The target is a DUF7768 domain-containing protein.

Target sequence: MTKKISKFNAEGYHDPTPHEALTNISKEEKKSKFRPLVYIASPFSGDMKRNAERARGYCRLAVSKGYIPLAPHLHYPQFMDDEDKEERELGLFFGLVLLGKCNEMWVFNKISAGVAKEIAKAKKRGMPIKYFNDRCEEVDGL

Starting binder sequence: MSERLRKFLNLFEKAAEEVKDDPGFTKGPDIEVKIDAGESDKSFIKKLGEIVKEGGSLNAELKVIREYKELRQ

This is the structural model for those sequences.
């Protein structure tokens, strides 16, 4: 007979990724196991390819610490043109609203004008904020 | 509508519940923007950006998002 339940690959194992933070249906099964959602704030403009690659690394760091990362740089370019000024302003608005789902905010490298607005909103909400240098080491401030 | 945009908009609507009482998001004009049948993702995103540029409320954004989702099911 059997059985045992081996489970296995039907649902995959849980190292949450930015993708999974955006796929609400599969994440609802995981919310019964508390994993805090962290807003990843990092340089937005400039070298967008490099910034996206770095943001993926920051998300992997968050996953390694048991968080579900939410990184705007990884999501907006899939359906928005970051060089369009109006769409960039929309992205900033989305980020400020999305902070409402997050338990804390992590800020990497340097604080741009957009990131400064996100920090101010997080402070008004009483959210913990952590700062990391370019080696992904937590520091007291940037 | 692309699957990635649809999933993002679903997350965004859930996040709006966390800030529904924040005057920084809920105060502002109720800017009305029409979504055409056959609206593309790019045109829809541009219309959302116009609402933000004009200082529109979170409710104005959500109304347009819901209309687009309904038309593009």
């Amino acid at each position: 007979m059997t059985k045992k339940i081996s489970k296995f690959n039907a649902e995959g194992y849980h190292d949450p990724t930015p993708h999974e933070a955006l796929t609400n249906i599969s994440k609802e099964e995981k919310k019964s196991k508390f994993r805090p959602l962290v807003y990843i704030a990092s340089p937005f403009s400039g070298d967008m390819k490099r910034n996206a690659e770095r943001a993926r690394g920051y998300c992997r760091l968050a996953v390694s610490k048991g968080y579900i990362p939410l990184a705007p740089h990884l999501h907006y370019p899939q359906f928005m043109d970051d060089e369009d000024k109006e769409e960039r302003e929309l992205g900033l608005f989305f980020g400020l609203v999305l902070l409402g789902k997050c338990n804390e905010m992590w800020v990497f490298n340097k604080i741009s004008a957009g990131v400064a607005k996100e920090i101010a909103k997080a402070k008004k909400r009483g959210m913990p904020i952590k700062y990391f240098n370019d080696r992904c080491e937590e520091v007291d401030g940037l | 509508m692309s699957e990635r945009l649809r999933k993002f908009l679903n997350l965004f609507e859930k996040a709006a519940e966390e800030v529904k009482d924040d005057p920084g998001f809920t105060k502002g004009p109720d800017i009305e923007v029409k979504i055409d049948a056959g609206e593309s993702d790019k045109s829809f995103i541009k219309k959302l950006g116009e609402i933000v540029k004009e200082g529109g409320s979170l409710n104005a954004e959500l109304k347009v998002i819901r209309e687009y989702k309904e038309l593009r099911q």

All structures and binding changes described here are computed predictions, not measurements.

The first step is K7->V, in the binder's first helix, where the lysine has no steady contact with the target. Predicted binding after this swap is much weaker. The variant cannot be placed on the target with confidence, and no lost contact explains why. Valine is a poorer helix former than lysine, so it may unsettle the helix.

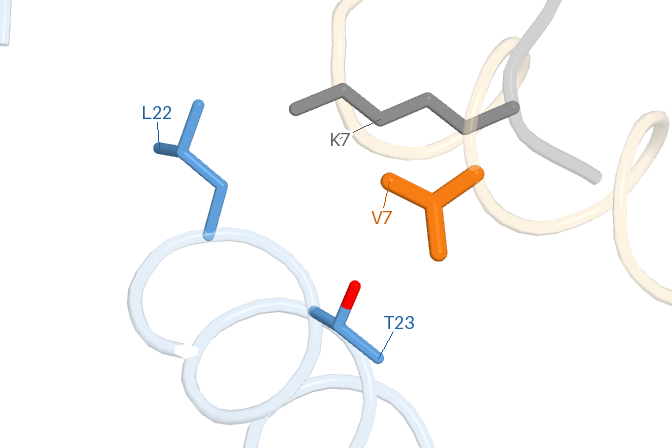
The binder's K7->V swap near target L22 and T23, with the old side chain in gray, the new one in orange and target residues in blue. The close-ups each come from a single predicted structure, whose polar contacts are dashed; a bond that most other predictions lack is treated as absent in the text.

G49->K adds a long, charged side chain to the binder's second helix, where glycine only grazes target E86 and L90. The swap probably leaves the binder holding the target far less tightly. No reliable bound arrangement emerges, perhaps because the helix lies too close to the target here to leave room for a large side chain.

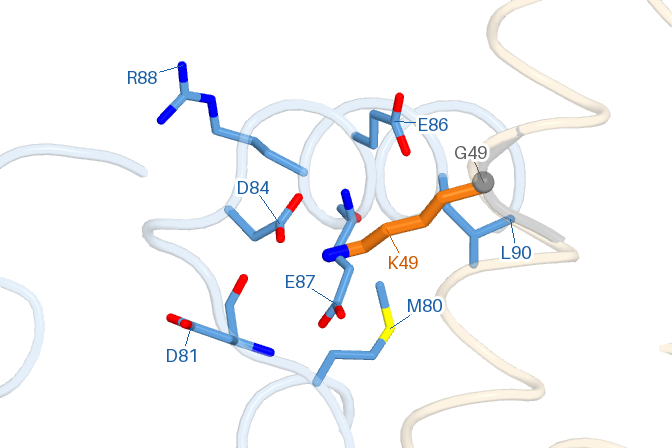
G49->K laid onto the earlier design's pose, among target residues including E86, E87 and L90.

In the binder's third helix, E61 rests against target F93, and E61->D shortens it by one carbon. Once this swap is introduced, the modelled interaction weakens. Aspartate still touches the same ring, but it plausibly offers less nonpolar surface and brings its charge closer to the point of contact.

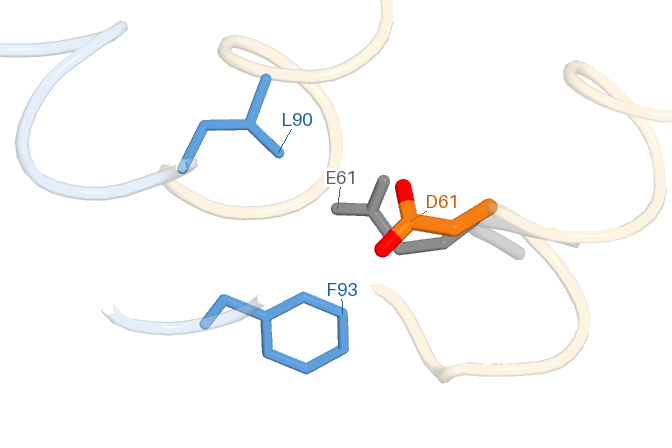
E61->D beside target L90 and F93.

L5->Q replaces a leucine in the first helix that lies against target F79. Computed binding after the swap is much weaker. The binder no longer has a clear placement, which suggests that a polar amide is a poor substitute for leucine beside this aromatic ring.

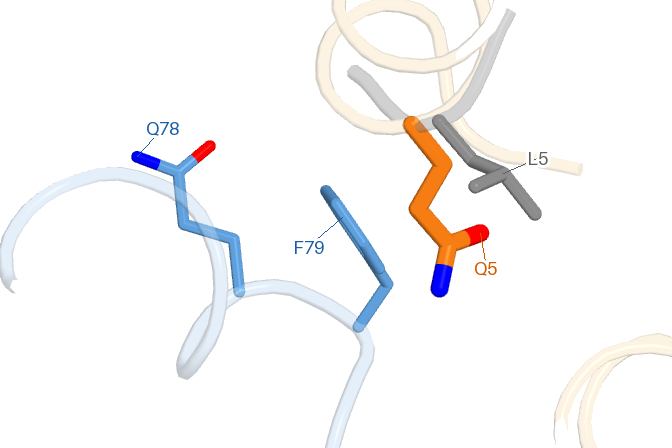
L5->Q superimposed on the earlier design's pose, with target Q78 and F79.

F8->Y adds a hydroxyl to a ring in the first helix that nestles among target Y76, F79, F94 and L98. This swap is expected to leave the binder attached far less tightly. The resulting complex is too uncertain to give contacts. A likely reason is that the hydrophobic pocket has neither space nor a hydrogen-bond partner for the hydroxyl.

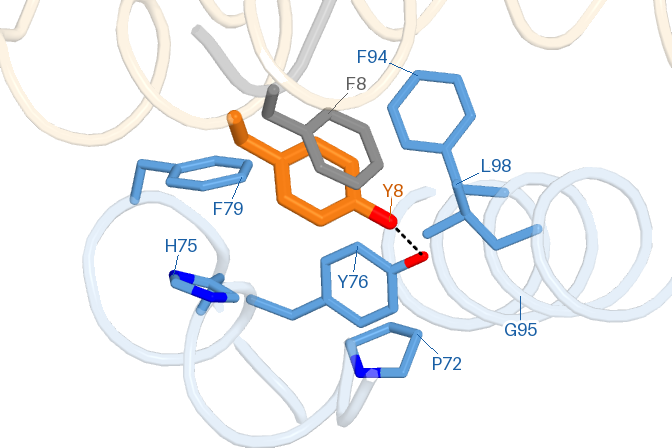
F8->Y amid target residues including Y76, F79, F94 and L98.

K46->I changes a lysine in the second helix that just brushes target D84 and E86. With isoleucine in place, the predicted interaction weakens sharply. No dependable pose remains. Because opposite charges attract at a distance, the lysine may help draw the binder to this acidic patch even with little direct contact.

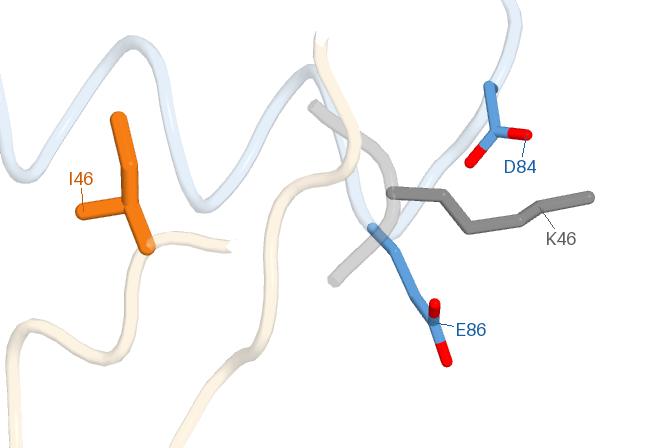
K46->I overlaid on the earlier design's pose, near target D84 and E86.

D22->S removes a negative charge from the loop after the binder's first helix, where aspartate forms a salt bridge with target K121. Modelled binding after this swap is much weaker, and the starting sequence remains the best design so far. The variant has no convincing position on the target. Serine cannot supply the charge pair, which may anchor this edge of the interface.

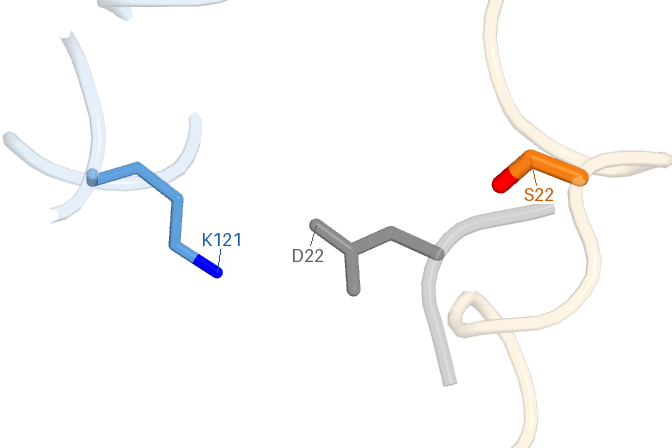
D22->S placed on the earlier design's pose, opposite target K121.

V52->K puts lysine in the second helix where valine touches target L90 and F93. The swap probably leaves the binder gripping the target more tightly, and it is carried forward. Lysine keeps only the contact with target F93. Elsewhere, binder L11 reaches target L70, binder L48 meets target F94, and binder K46 forms a salt bridge with target E87. Binder E50 also ceases to sit near the like charge of target E86. The gain may therefore come from a small resettling of the whole interface.

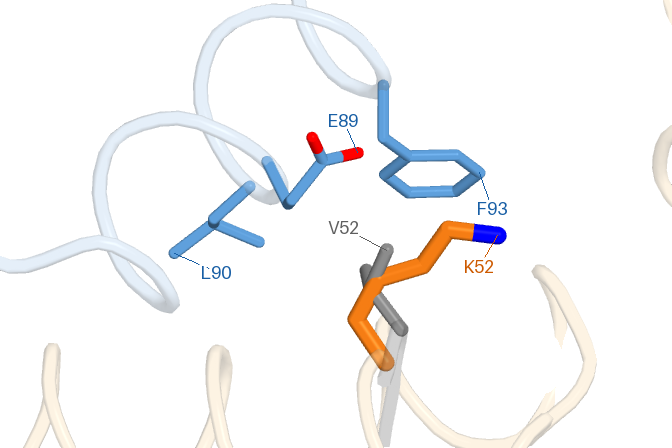
V52->K with target E89, L90 and F93.

On this new background, L5->M exchanges the leucine against target F79 for a flexible, unbranched side chain that is still hydrophobic. Once it is introduced, the computed interaction weakens greatly. Methionine touches target P77 as well as F79, but binder F8, F12 and E18 lose their contacts with target L98, F93 and G100, respectively. Taken with the glutamine result, this suggests that leucine's shape helps seat the entire first helix.

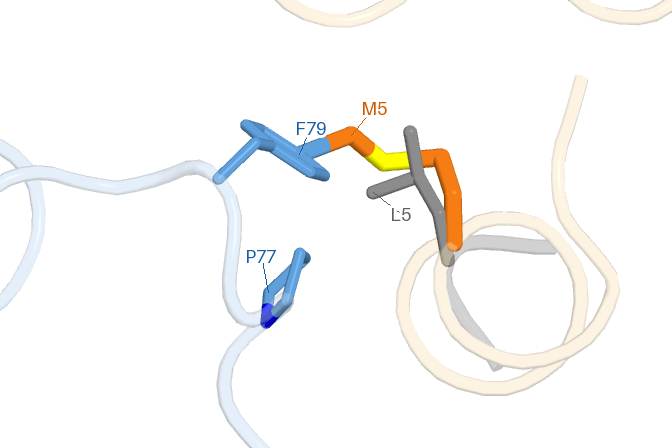
L5->M next to target P77 and F79.

G49->N tries a neutral residue, smaller than lysine, at the binder glycine that now only skims target L90. Predicted binding after the swap is much weaker. Again the binder cannot be positioned reliably. Since charged and neutral replacements fare alike, lack of space is the simplest explanation.

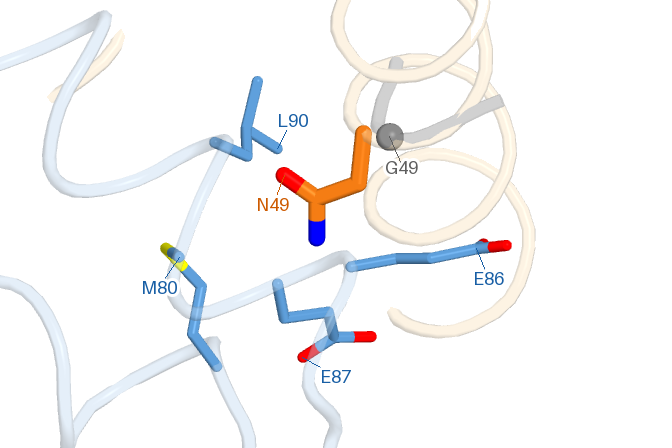
G49->N laid onto the earlier design's pose, with target M80, E86, E87 and L90.

R4->H alters the beginning of the first helix, where arginine leans on target Q78. The swap is predicted to leave the binder holding on more tightly, and it joins V52->K in the best design so far. Histidine keeps the contact and adds a hydrogen bond to the same glutamine. Its compact ring may fit this spot more readily than the long, mobile arginine.

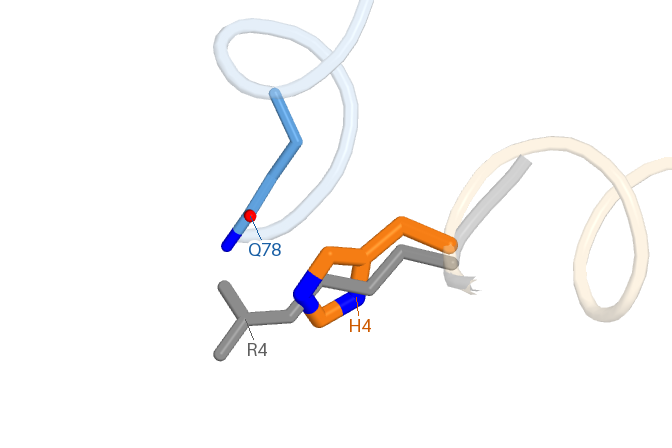
R4->H beside target Q78.

F25->I replaces an aromatic loop residue that contacts target L96, V97 and K121. With this swap, the modelled interaction persists essentially unaltered, and phenylalanine stays. Isoleucine still reaches target L96 and K121, though not V97, so a smaller hydrophobic group appears sufficient here.

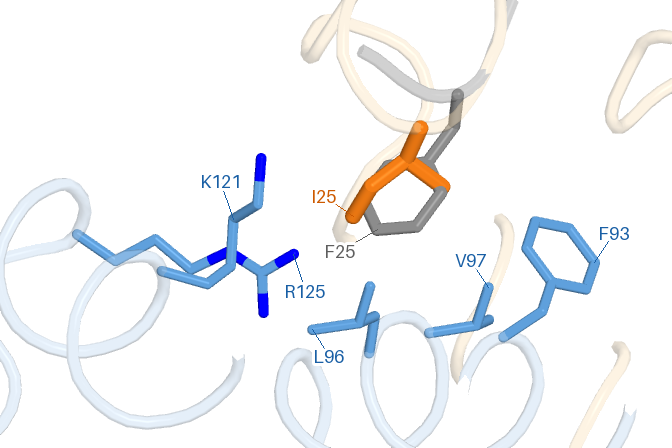
F25->I facing target residues including L96, V97 and K121.

E61->V makes the third-helix position against target F93 nonpolar. Computed binding after the swap is stronger, and valine is kept alongside binder H4 and K52. It touches the same ring. Farther away, binder H4 gives up its hydrogen bond to target Q78 and gains contacts with target P18 and L22, while binder K7 meets target H19. The order of valine, then glutamate, then aspartate suggests that the target's ring favors a neighbor with more hydrocarbon surface and no charge close by.

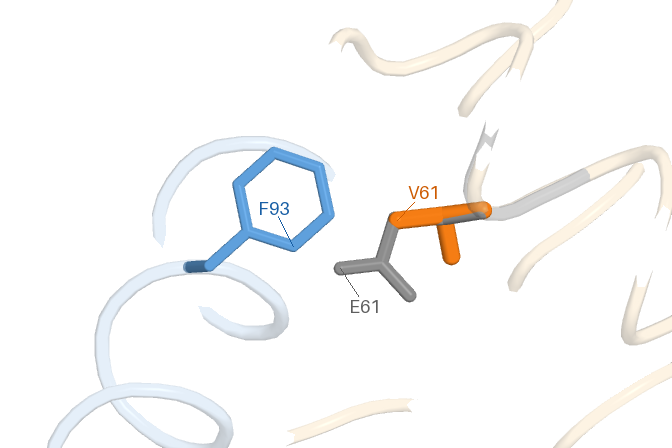
E61->V against target F93, with the old binder laid onto the new pose.

K52->L removes the charge from the second-helix lysine that lies along target F93. The swap probably leaves the binder bound about as tightly, so lysine is retained. Leucine touches target L90 and F93. Binder H4 trades target P18 and L22 for its hydrogen bond to Q78, and binder K7 stops resting on target H19. Positive charge thus seems dispensable at binder position 52, and lysine's earlier advantage over valine may lie in reach or helix propensity, both of which leucine also offers.

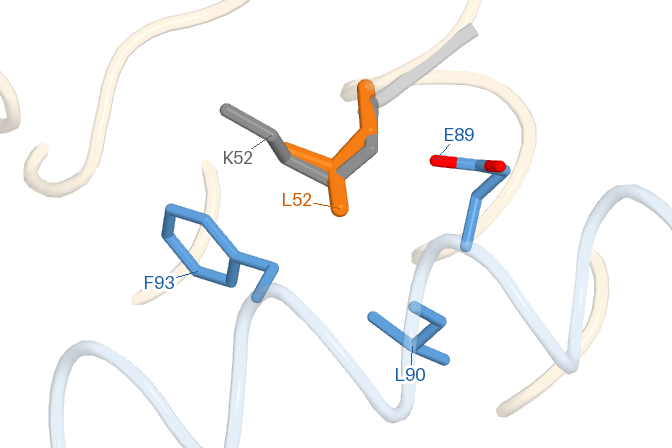
K52->L with target E89, L90 and F93.

I45->V trims a second-helix side chain that sits against target F79, M80 and E87. Once the swap is made, the predicted interaction is about the same, and isoleucine remains. Valine keeps target M80 and E87 but loses F79, and binder K7 no longer lies against target H19. Those lost contacts apparently contribute little.

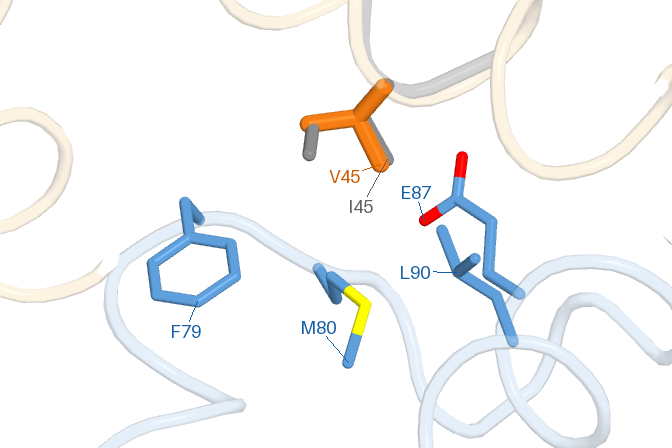
I45->V near target F79, M80, E87 and L90.

L48->R introduces a charge into the second helix where leucine meets target L90 and F94. Modelled binding after this swap is much weaker. No trustworthy complex is obtained, most likely because a bulky charged group is costly to bury against this hydrophobic surface.

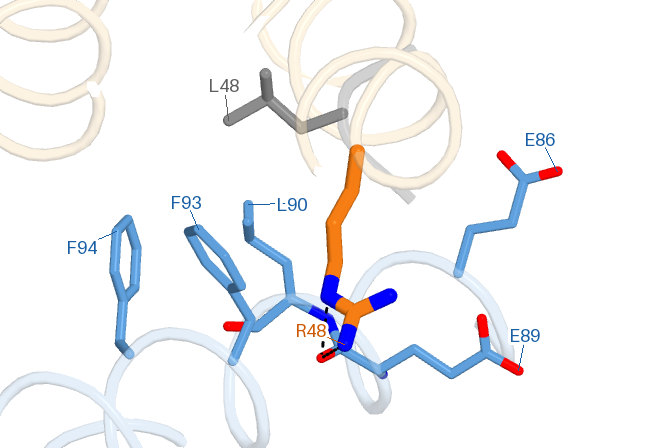
L48->R among target residues including L90, F93 and F94.

K53->T shortens and neutralizes a second-helix lysine that both touches target E86 and forms a salt bridge with it. The swap is expected to leave the binder attached less tightly. Threonine keeps the contact without the bridge, and binder E50 again lies close to the negative charge of target E86. The first helix loses contacts with target L22, T23 and I25, although binder E18 gains a salt bridge with target K101. The lysine probably helps by offsetting the negative charges gathered around it.

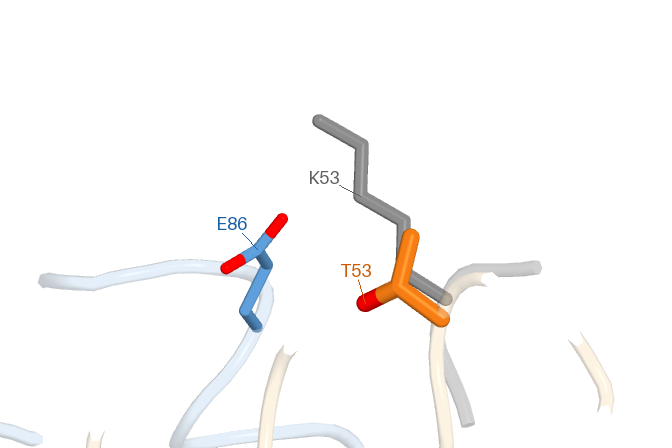
K53->T opposite target E86.

E3->L replaces a glutamate near the binder's amino terminus that touches target H19. With leucine introduced, the computed interaction holds roughly steady, and the swap is not adopted. Leucine makes no lasting contact with the target, and binder K7 also stops leaning on target H19. This position seems too peripheral to benefit from a hydrophobic side chain.

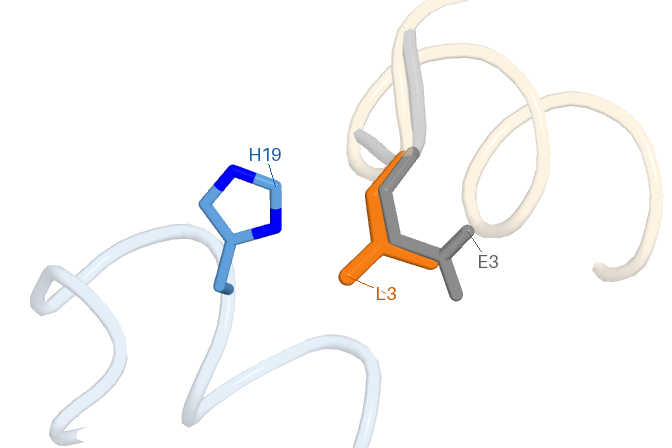
E3->L near target H19.

I45->F places an aromatic ring where the binder's isoleucine meets target F79, M80 and E87. The swap probably leaves the binder holding the target about as tightly, so isoleucine stays. Phenylalanine keeps those neighbors and adds target L90, while binder K42 forms salt bridges with target D81 and D84. Binder H4 regains its hydrogen bond to target Q78 but loses P18, L22 and F79. Gains along one helix may cancel losses along the other.

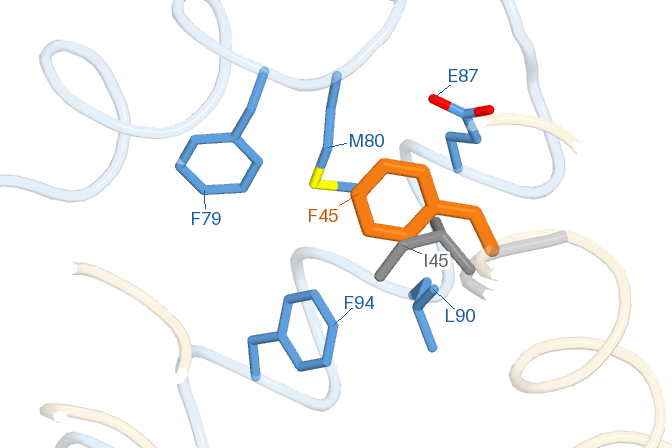
I45->F with target F79, M80, E87, L90 and F94.

The best design overall carries R4->H/V52->K/E61->V. It has a confidently modelled interface and is predicted to bind far more strongly than the starting binder.

Final binder sequence: MSEHLRKFLNLFEKAAEEVKDDPGFTKGPDIEVKIDAGESDKSFIKKLGEIKKEGGSLNAVLKVIREYKELRQ

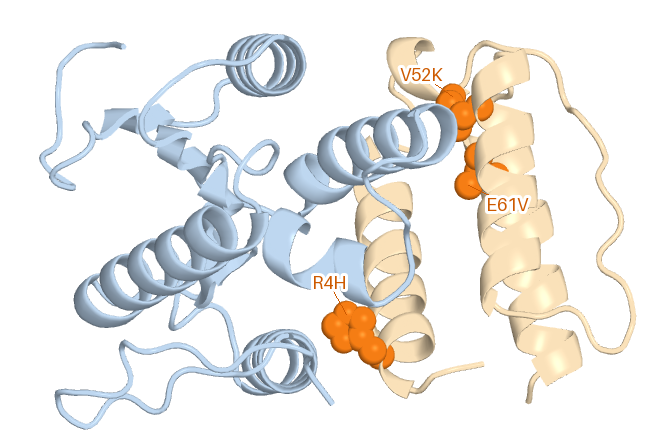
The whole final complex, with the target in pale blue, the binder in pale orange and the side chains that differ from the start as orange spheres.

Against this target, the predictions favor a binder that covers the hydrophobic surface around target F79, L90, F93, F94 and L98 with closely fitting nonpolar side chains. Binder L5, F8 and L48 appear central, since every replacement tried is very costly, even methionine at position 5. Binder F12, A15 and L58 also lie on this surface but are untested. Beside target F93, the predictions prefer valine to an acidic residue at binder position 61, and lysine or leucine at position 52. Binder positions 25 and 45 accept hydrophobic residues of different sizes.

Around that core, the predictions favor histidine over arginine at binder position 4, aspartate at position 22 to pair with target K121, and lysines at positions 46 and 53 facing target E87 and E86. They also favor lysine over valine at binder position 7, which in the final design hydrogen-bonds to target H19 and T23. They argue against burying polar or charged groups in the core, removing the complementary charges at its edge, and crowding the close approach that binder G49 seems to allow.